# Side-chain recognition between a minibinder and a bacterial adenine methyltransferase

The target was a bacterial adenine methyltransferase.

Target sequence: MNAALFSSKKMDYCTPQAFFDALNREFHFTLDAAATAKSAKCPAYYTPETDGLKSPWKVAEGAVFCNPPYGREVGKWVRKAYEEAQGGATVVLLIPARTDTTYFHDYIYGKAEIRFIRGRLRFTDEEGNAYAPAPFPSMVVVYNGEKEVQT

Starting binder sequence: MSKEEKLEKKIEKALKLFLEWMVREAAKILEKDPEKTELDLDKFFRMVEEKMKEAGITEEEYRETKEYVEGGAMEIAFNLWFQLAAIRKERAKQ

Predicted complex (target, then binder):
Amino acid sequence: MNAALFSSKKMDYCTPQAFFDALNREFHFTLDAAATAKSAKCPAYYTPETDGLKSPWKVAEGAVFCNPPYGREVGKWVRKAYEEAQGGATVVLLIPARTDTTYFHDYIYGKAEIRFIRGRLRFTDEEGNAYAPAPFPSMVVVYNGEKEVQT
Amino acid sequence: MSKEEKLEKKIEKALKLFLEWMVREAAKILEKDPEKTELDLDKFFRMVEEKMKEAGITEEEYRETKEYVEGGAMEIAFNLWFQLAAIRKERAKQ
Repeated sequence: MNAALFSSKKMDYCTPQAFFDALNREFHFTLDAAATAKSAKCPAYYTPETDGLKSPWKVAEGAVFCNPPYGREVGKWVRKAYEEAQGGATVVLLIPARTDTTYFHDYIYGKAEIRFIRGRLRFTDEEGNAYAPAPFPSMVVVYNGEKEVQT
Repeated sequence: MSKEEKLEKKIEKALKLFLEWMVREAAKILEKDPEKTELDLDKFFRMVEEKMKEAGITEEEYRETKEYVEGGAMEIAFNLWFQLAAIRKERAKQ
């Protein structure tokens, strides 16, 4: 079996362009927090080498888009998005719709706008060719970009 | 071997066992109806738990690692679904 099936850093499932474009008309993304040079949807982006988990998501304007690796570390990406939003960023996260996880209850439920996606997204390769429908339902998680009360 | 190293090895064993099961499950899906790729999610998560037990993960360890291992299992499923698309494309040429 292909060892790549265990890699949480492999970006084999890119956001469908039309889906991204619809969100982009609303949010005006300026940073893609989890990308490669080939898959990036924004002029500014982090790669596995520059590591979005360890990098700042502050942007001068617009919002941050994040379609992270869906693996053992997806909860870390959710926590990162939440923490960056506490610092003032508007963050839009695309992840599988799991409502029974600790990270859903700690960082999403009651803390973000949730948009459950009807049906199954067709993620793409880095060239934009669509795959079969995803094996899991998806949700969009929006952390508002409005100012938080400073503490 | 440290306690954490032992647990990491159990987790890797669980994911390997899960991968072997998932490959067989994918083969059934492909044979039955290659145009329908829906995964039985209840069965999926029950099998994650079963493979963790087979790997020697204790009840206490399960509670601490379930979410992490489920994340790995979901990554296996996503990557396998991409491979299924390639298999279908190749079969359509024949």

All structures were computed, and every effect on binding was judged from those models rather than measured.

## Around target Phe136 and Thr102

The first variant changed binder Leu15 to Met, Leu41 to Asp and Phe44 to Val, and was predicted to bind far less readily than the starting design, which served as the reference. Leu15 had rested on target Phe6, Leu41 on target Phe136 and Pro137, and Phe44 on target Phe136. The variant could not be placed reliably. A carboxylate and a smaller side chain probably suited this nonpolar patch poorly, although no substitution was tested alone.

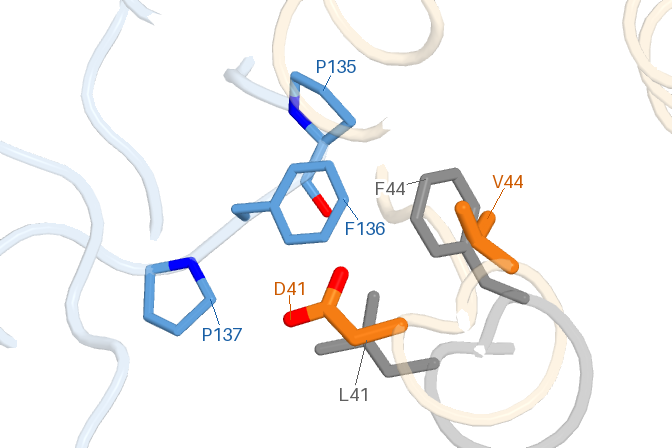
Binder Leu41 to Asp and Phe44 to Val, laid onto the reference pose near target Phe136 and Pro137, with old side chains gray, new ones orange and target residues blue. In every panel, a dashed line is a polar contact in that particular model; only those that persist from model to model count as bonds in the text.

With binder Glu67 changed to Lys, predicted engagement was far worse than for the reference. The glutamate had lain against target Thr101 and Thr102, hydrogen bonding to both the backbone and side chain of the latter. The lysine variant had no dependable pose, plausibly because an ammonium group cannot accept hydrogen bonds as a carboxylate does.

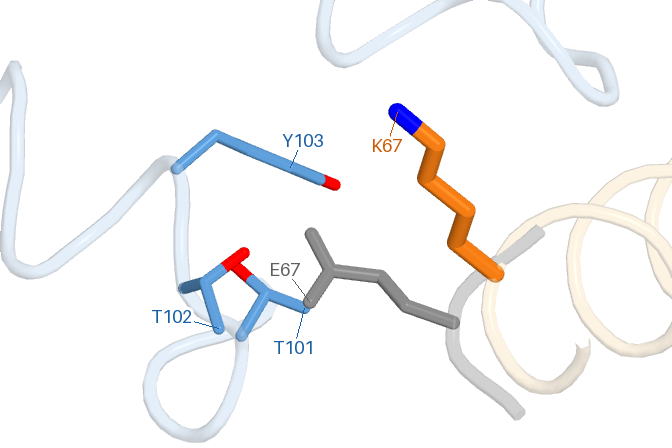
Binder Glu67 to Lys, laid onto the reference pose beside target Thr101, Thr102 and Tyr103.

## The binder's third helix and neighboring contacts

Binder Phe82 to Met was predicted to be roughly neutral for affinity. The ring had contacted target Asp12, Tyr13, Phe123 and Tyr131; methionine kept both tyrosines and reached target Met11, while binder Glu75 lost its hydrogen bond to target Ser8. A flexible nonpolar chain apparently could stand in for the ring. The reference was unchanged.

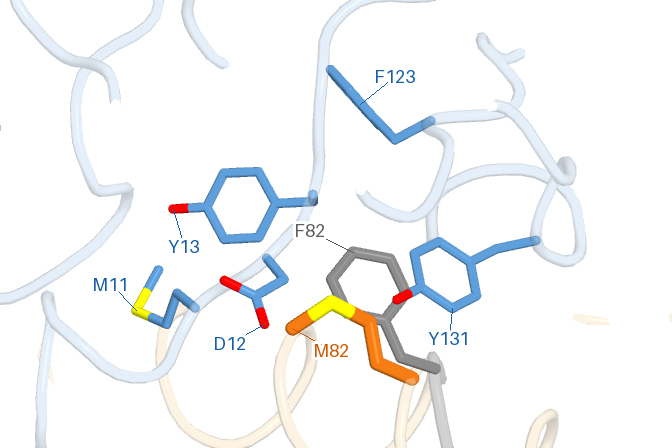
Binder Phe82 to Met among target Met11, Tyr13, Phe123 and Tyr131.

Carrying Glu12 to Asp, Phe78 to Pro and Phe82 to Met, the binder was expected to bind far less readily. Asp12 preserved a salt bridge to target Arg72. Phe78 had touched target Tyr13, Tyr70, Pro96, Pro135 and Phe136, but proline reached only the last two. The pose shifted, and binder Leu39, Phe44 and Phe45 all left target Phe136. Proline, small and disruptive within a helix, was the likeliest cause, though it was not isolated.

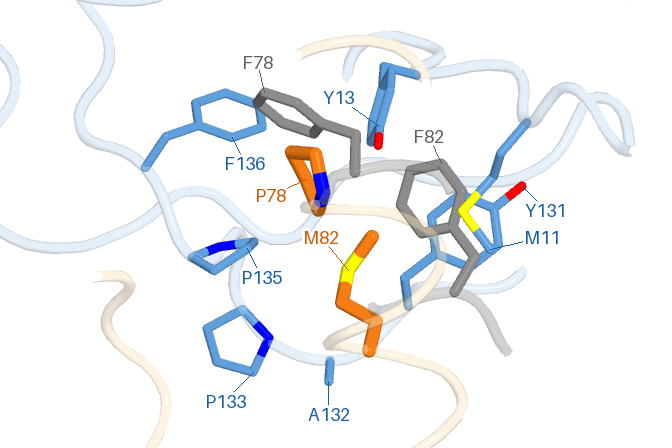
Binder Phe78 to Pro and Phe82 to Met near target Tyr13, Tyr131, Pro135 and Phe136.

With Met52 to Phe, Glu67 to Asp and Ala85 to Asn in the binder, modelled engagement was worse than for the reference. Position 52 had no steady target contact in either form, and Asp67 kept both hydrogen bonds to target Thr102. Asn85 stayed against target Tyr131 and added a hydrogen bond to the backbone of target Ala132. These contacts did not explain the decline.

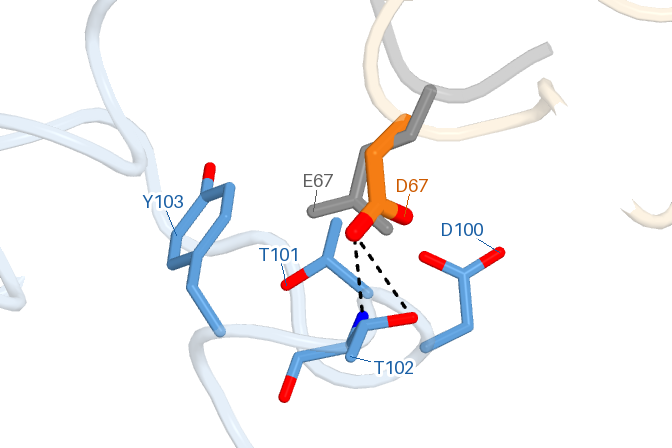
Binder Glu67 to Asp beside target Thr101 and Thr102.

Binder Glu75 to Trp had little effect on computed affinity and was not retained. Glutamate had hydrogen bonded to the backbone of target Ser8. Tryptophan spread across target Ser7, Ser8, Tyr70 and Gly71, bonding to the backbones of Ser7 and Tyr70. Binder Asn79 meanwhile lost its hold on target Leu5, which may have offset the broader contact.

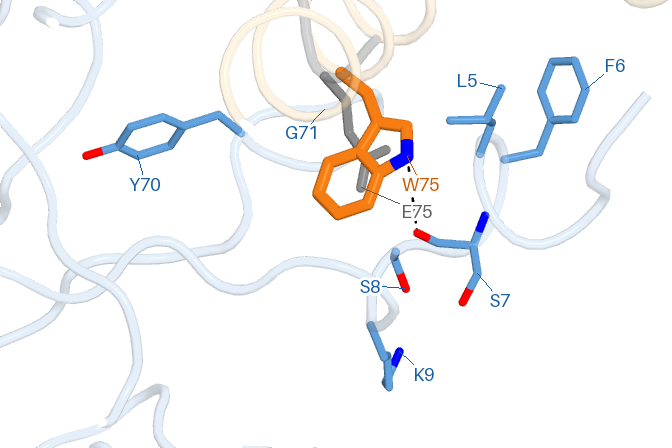
Binder Glu75 to Trp near target Ser7, Ser8, Tyr70 and Gly71.

A variant combining binder Leu39 to Val, Leu41 to Gly and Phe44 to Met was predicted to bind far less readily. All three original side chains had met target Phe136, with Leu39 also on target Pro135 and Leu41 on target Pro137. No trustworthy pose emerged. As in the first variant, the result suggested that this cluster needed its nonpolar bulk, whether to cover the target or to support the binder's fold.

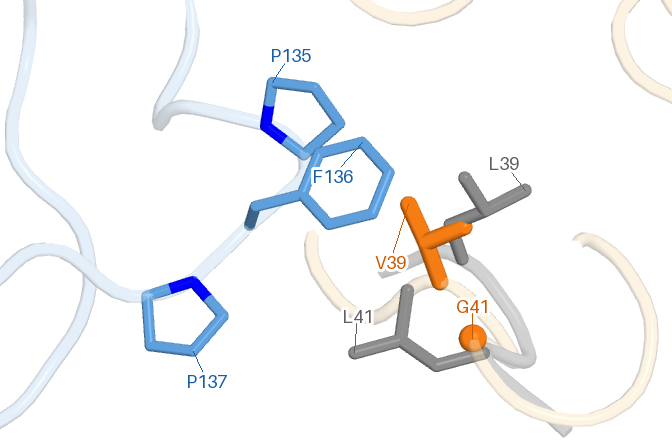
Binder Leu39 to Val and Leu41 to Gly, laid onto the reference pose at target Pro135, Phe136 and Pro137.

With binder Glu75 to Asn, Ile76 to Lys and Ala85 to Phe in place, the target was expected to be engaged less well. Position 75 moved from target Ser8 to Tyr70 and Gly71, and Phe85 touched target Ala132 as well as Tyr131. Lys76 gave up isoleucine's contact with target Phe6, while binder Phe45 and Asn79 lost target Phe136 and Leu5, respectively. The lost packing may have outweighed new polar contacts with target Arg72.

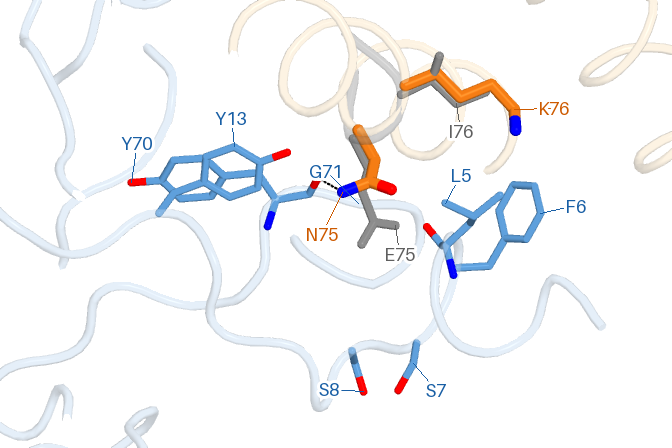
Binder Glu75 to Asn and Ile76 to Lys near target Phe6, Ser8, Tyr70 and Gly71.

Together, binder Glu67 to Ile, Ala77 to Gln and Phe78 to Leu sharply reduced predicted affinity. The pose was too uncertain to assign new contacts. Isoleucine could not reproduce glutamate's hydrogen bonds to target Thr102, glutamine added bulk where alanine had grazed target Pro135 and Phe136, and leucine offered less surface to target Tyr13 and Tyr70. Any of these could have contributed.

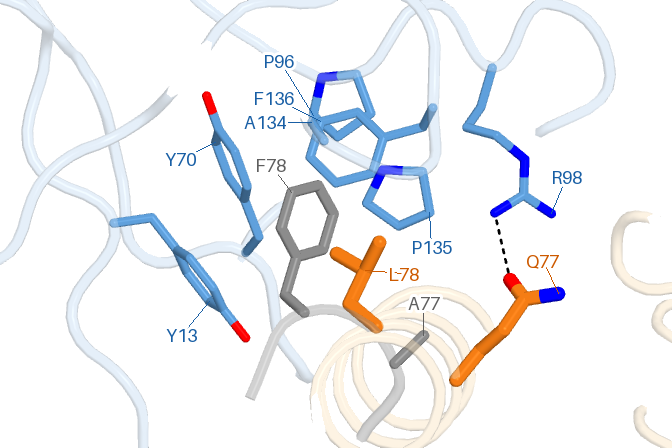
Binder Phe78 to Leu and Ala77 to Gln with target Tyr13, Tyr70, Pro135 and Phe136.

## The target's N-terminal segment

After binder Leu19 was changed to Phe, the design was predicted to bind more readily and became the reference. Leucine had contacted target Met1, Leu5 and Phe6, whereas phenylalanine found no consistent partner, and binder Asn79 also lost target Leu5. The gain belonged to this single substitution, but the contacts did not account for it.

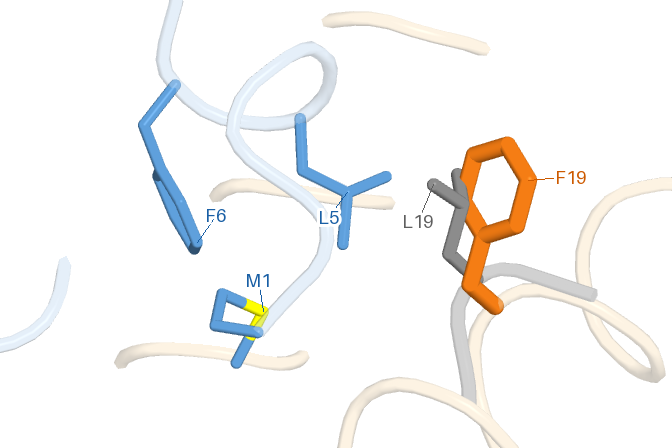
Binder Leu19 to Phe near target Met1, Leu5 and Phe6.

## The target's aromatic loops and flanking arginines

With binder Gly72 to Lys, Trp81 to Phe and Phe82 to Tyr, computed engagement fell far below that of the new reference. Lys72 brought a positive charge against target Arg72, which glycine had only brushed. Phe81 lost tryptophan's hydrogen bond to the backbone of target Pro133 and most of its contact with target Pro135. Tyr82 kept target Tyr13 and Tyr131 but lost Met11 and Phe123. Repulsion and poorer packing were both plausible causes.

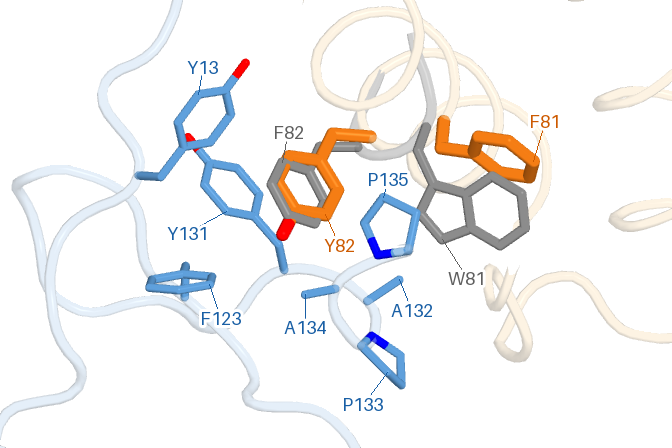
Binder Phe82 to Tyr and Trp81 to Phe near target Tyr13, Tyr131, Pro133 and Pro135.

The combination of binder Glu35 to Gln, Glu70 to Val and Ile76 to Val was about neutral for predicted affinity and was not kept. It removed salt bridges from Glu35 to target Arg122 and from Glu70 to target Arg98, along with a marginal contact between Ile76 and target Leu5. Either those bridges contributed little, or new packing compensated, with binder Leu15 meeting target Arg72 and binder Val23 meeting target Ala3 and Phe6.

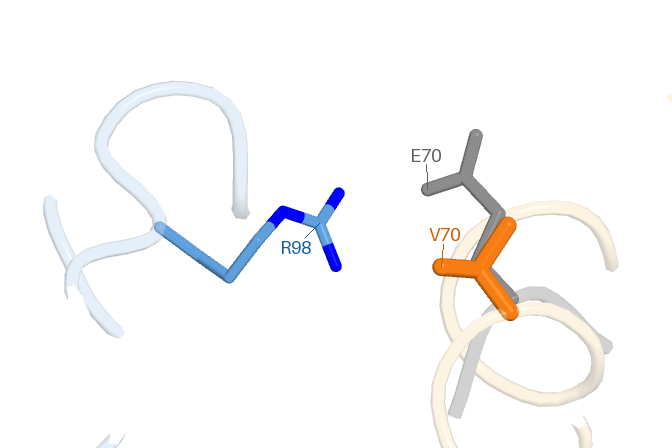
Binder Glu70 to Val beside target Arg98.

Bearing Glu67 to Asp, Phe78 to Met and Leu80 to Ile, the binder was expected to bind more readily, and all three substitutions entered the reference. Asp67 maintained the hydrogen bonds to target Thr102. Met78 exchanged target Pro96 for Phe123 while keeping the ring's other partners, and Ile80 reached target Phe6, where leucine had made no steady contact. Binder Val23 also settled on target Ala3 and Phe6. Since Asp67 had appeared in a poorer variant too, the altered nonpolar packing seemed the likelier source of the gain.

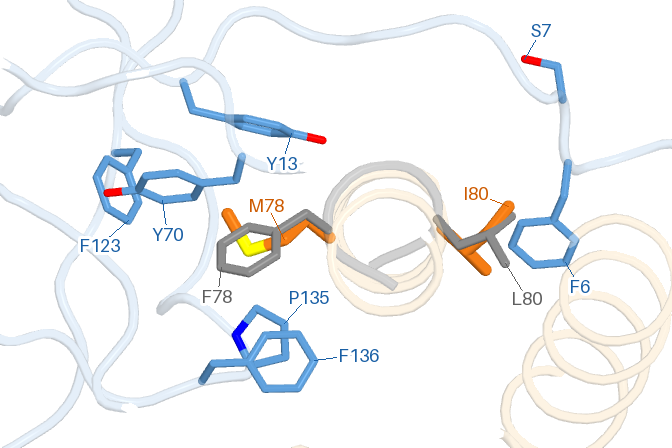
Binder Phe78 to Met and Leu80 to Ile among target Phe6, Tyr13, Tyr70, Phe123 and Phe136.

## Binder position 77 and the surrounding helices

With binder Lys28 to Met, Phe45 to Gly and Ala77 to Leu in place, predicted engagement was worse than for the reference. Position 28 lost target Met1, position 45 lost target Arg98, and position 77 shifted from target Phe136 to Pro135. Removing a ring from the second helix or crowding position 77 might each have impaired the fit.

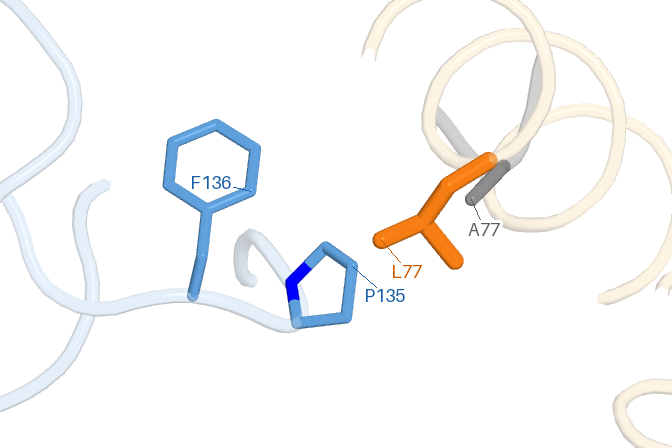
Binder Ala77 to Leu beside target Pro135 and Phe136.

Binder Phe19 to Arg, Tyr68 to Glu and Ala77 to Gly jointly enhanced modelled affinity and were carried into the reference. Phe19 had by then come to lie on target Ser7 and Ser8; arginine kept the latter contact and hydrogen bonded to the backbone of the former. Glu68 stayed against target Arg72 and formed a salt bridge with it, as binder Glu12 lost its own. Gly77 withdrew from target Phe136, which binder Phe45 regained, and binder Asp67 lost its bond to the side chain of target Thr102. Better polar pairing was a reasonable explanation, but the contributions could not be separated.

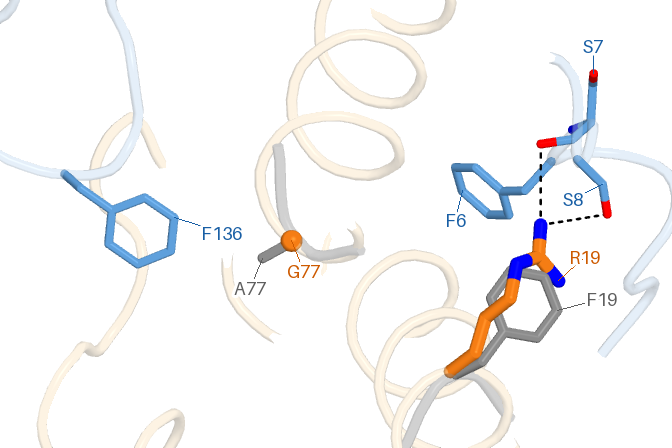
Binder Phe19 to Arg and Ala77 to Gly with target Phe6, Ser7, Ser8 and Phe136.

## Around target Arg98 and Met1

A variant with binder Ala27 to Leu, Glu31 to Asp and Met74 to Glu was predicted to bind about as readily as the reference, which stood. Leu27 made fuller contact than alanine, meeting target Asn2 and Phe6, while Asp31 lost a glancing contact with target Met1. Glu74 kept target Arg98 and Phe136, lost Pro96, and formed a salt bridge with the arginine. That pairing may only have repaid the cost of placing a charge beside nonpolar surface.

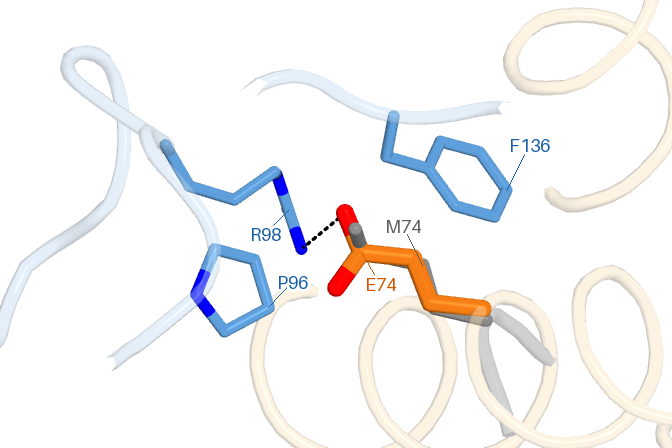
Binder Met74 to Glu near target Pro96, Arg98 and Phe136.

With binder Lys28 changed to Arg, computed engagement was about equal to that of the reference, and lysine was kept. Both side chains merely skimmed target Met1, so exchanging one cation for another presumably mattered little.

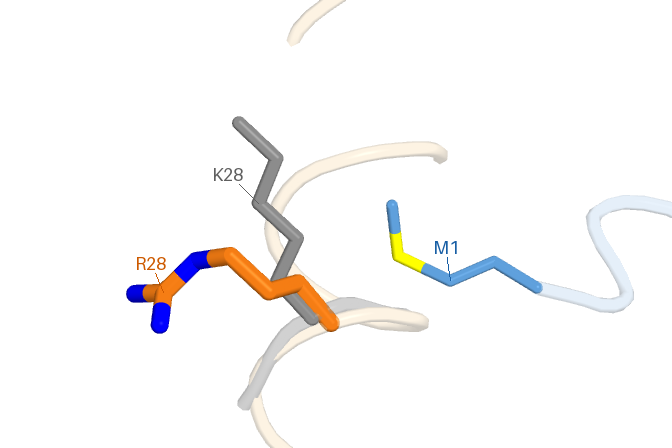
Binder Lys28 to Arg beside target Met1.

## The interface as a whole

The best design differed from the start by Leu19 to Arg, Glu67 to Asp, Tyr68 to Glu, Ala77 to Gly, Phe78 to Met and Leu80 to Ile. It was predicted to bind far better than the starting binder, and its interface was modelled with confidence.

Final binder sequence: MSKEEKLEKKIEKALKLFREWMVREAAKILEKDPEKTELDLDKFFRMVEEKMKEAGITEEEYRETKDEVEGGAMEIGMNIWFQLAAIRKERAKQ

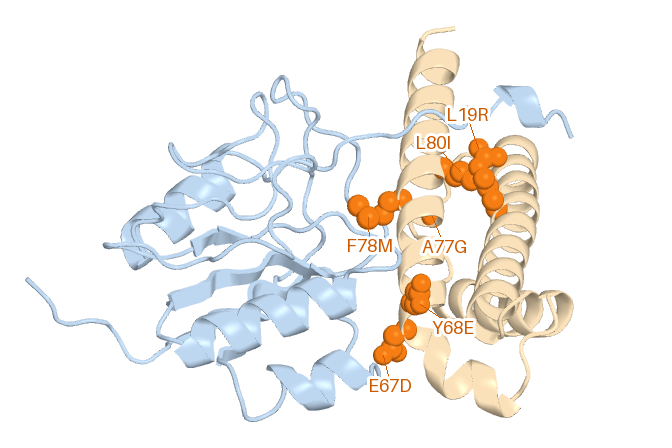
The final complex, with the target pale blue, the binder pale orange and side chains that differ from the start as orange spheres.

The predictions favored a broad nonpolar center. Binder Leu39, Leu41, Phe44, Phe45 and Met74 gathered around target Phe136, and binder Trp81 lay on target Pro135. Binder positions 78 and 82 covered target Tyr13 and neighboring rings, and each accommodated Phe or Met. A second nonpolar group, including binder Val23, Ile80, Leu84 and Ile87, surrounded target Phe6.

Around these patches, the models favored matched polar groups on the binder: Asp or Glu at 67 for target Thr102, an acid at 68 for target Arg72, and Arg at 19 for the backbone of target Ser7. Position 77 fared best when small, while the salt bridges from positions 35 and 70 appeared dispensable.

The clearest thing to avoid was Lys at binder position 67. On the less direct evidence of combined substitutions, the predictions also disfavored shrinking or charging the binder's cluster at 39 to 45, proline at 78, bulk at 77, and a positive charge facing target Arg72.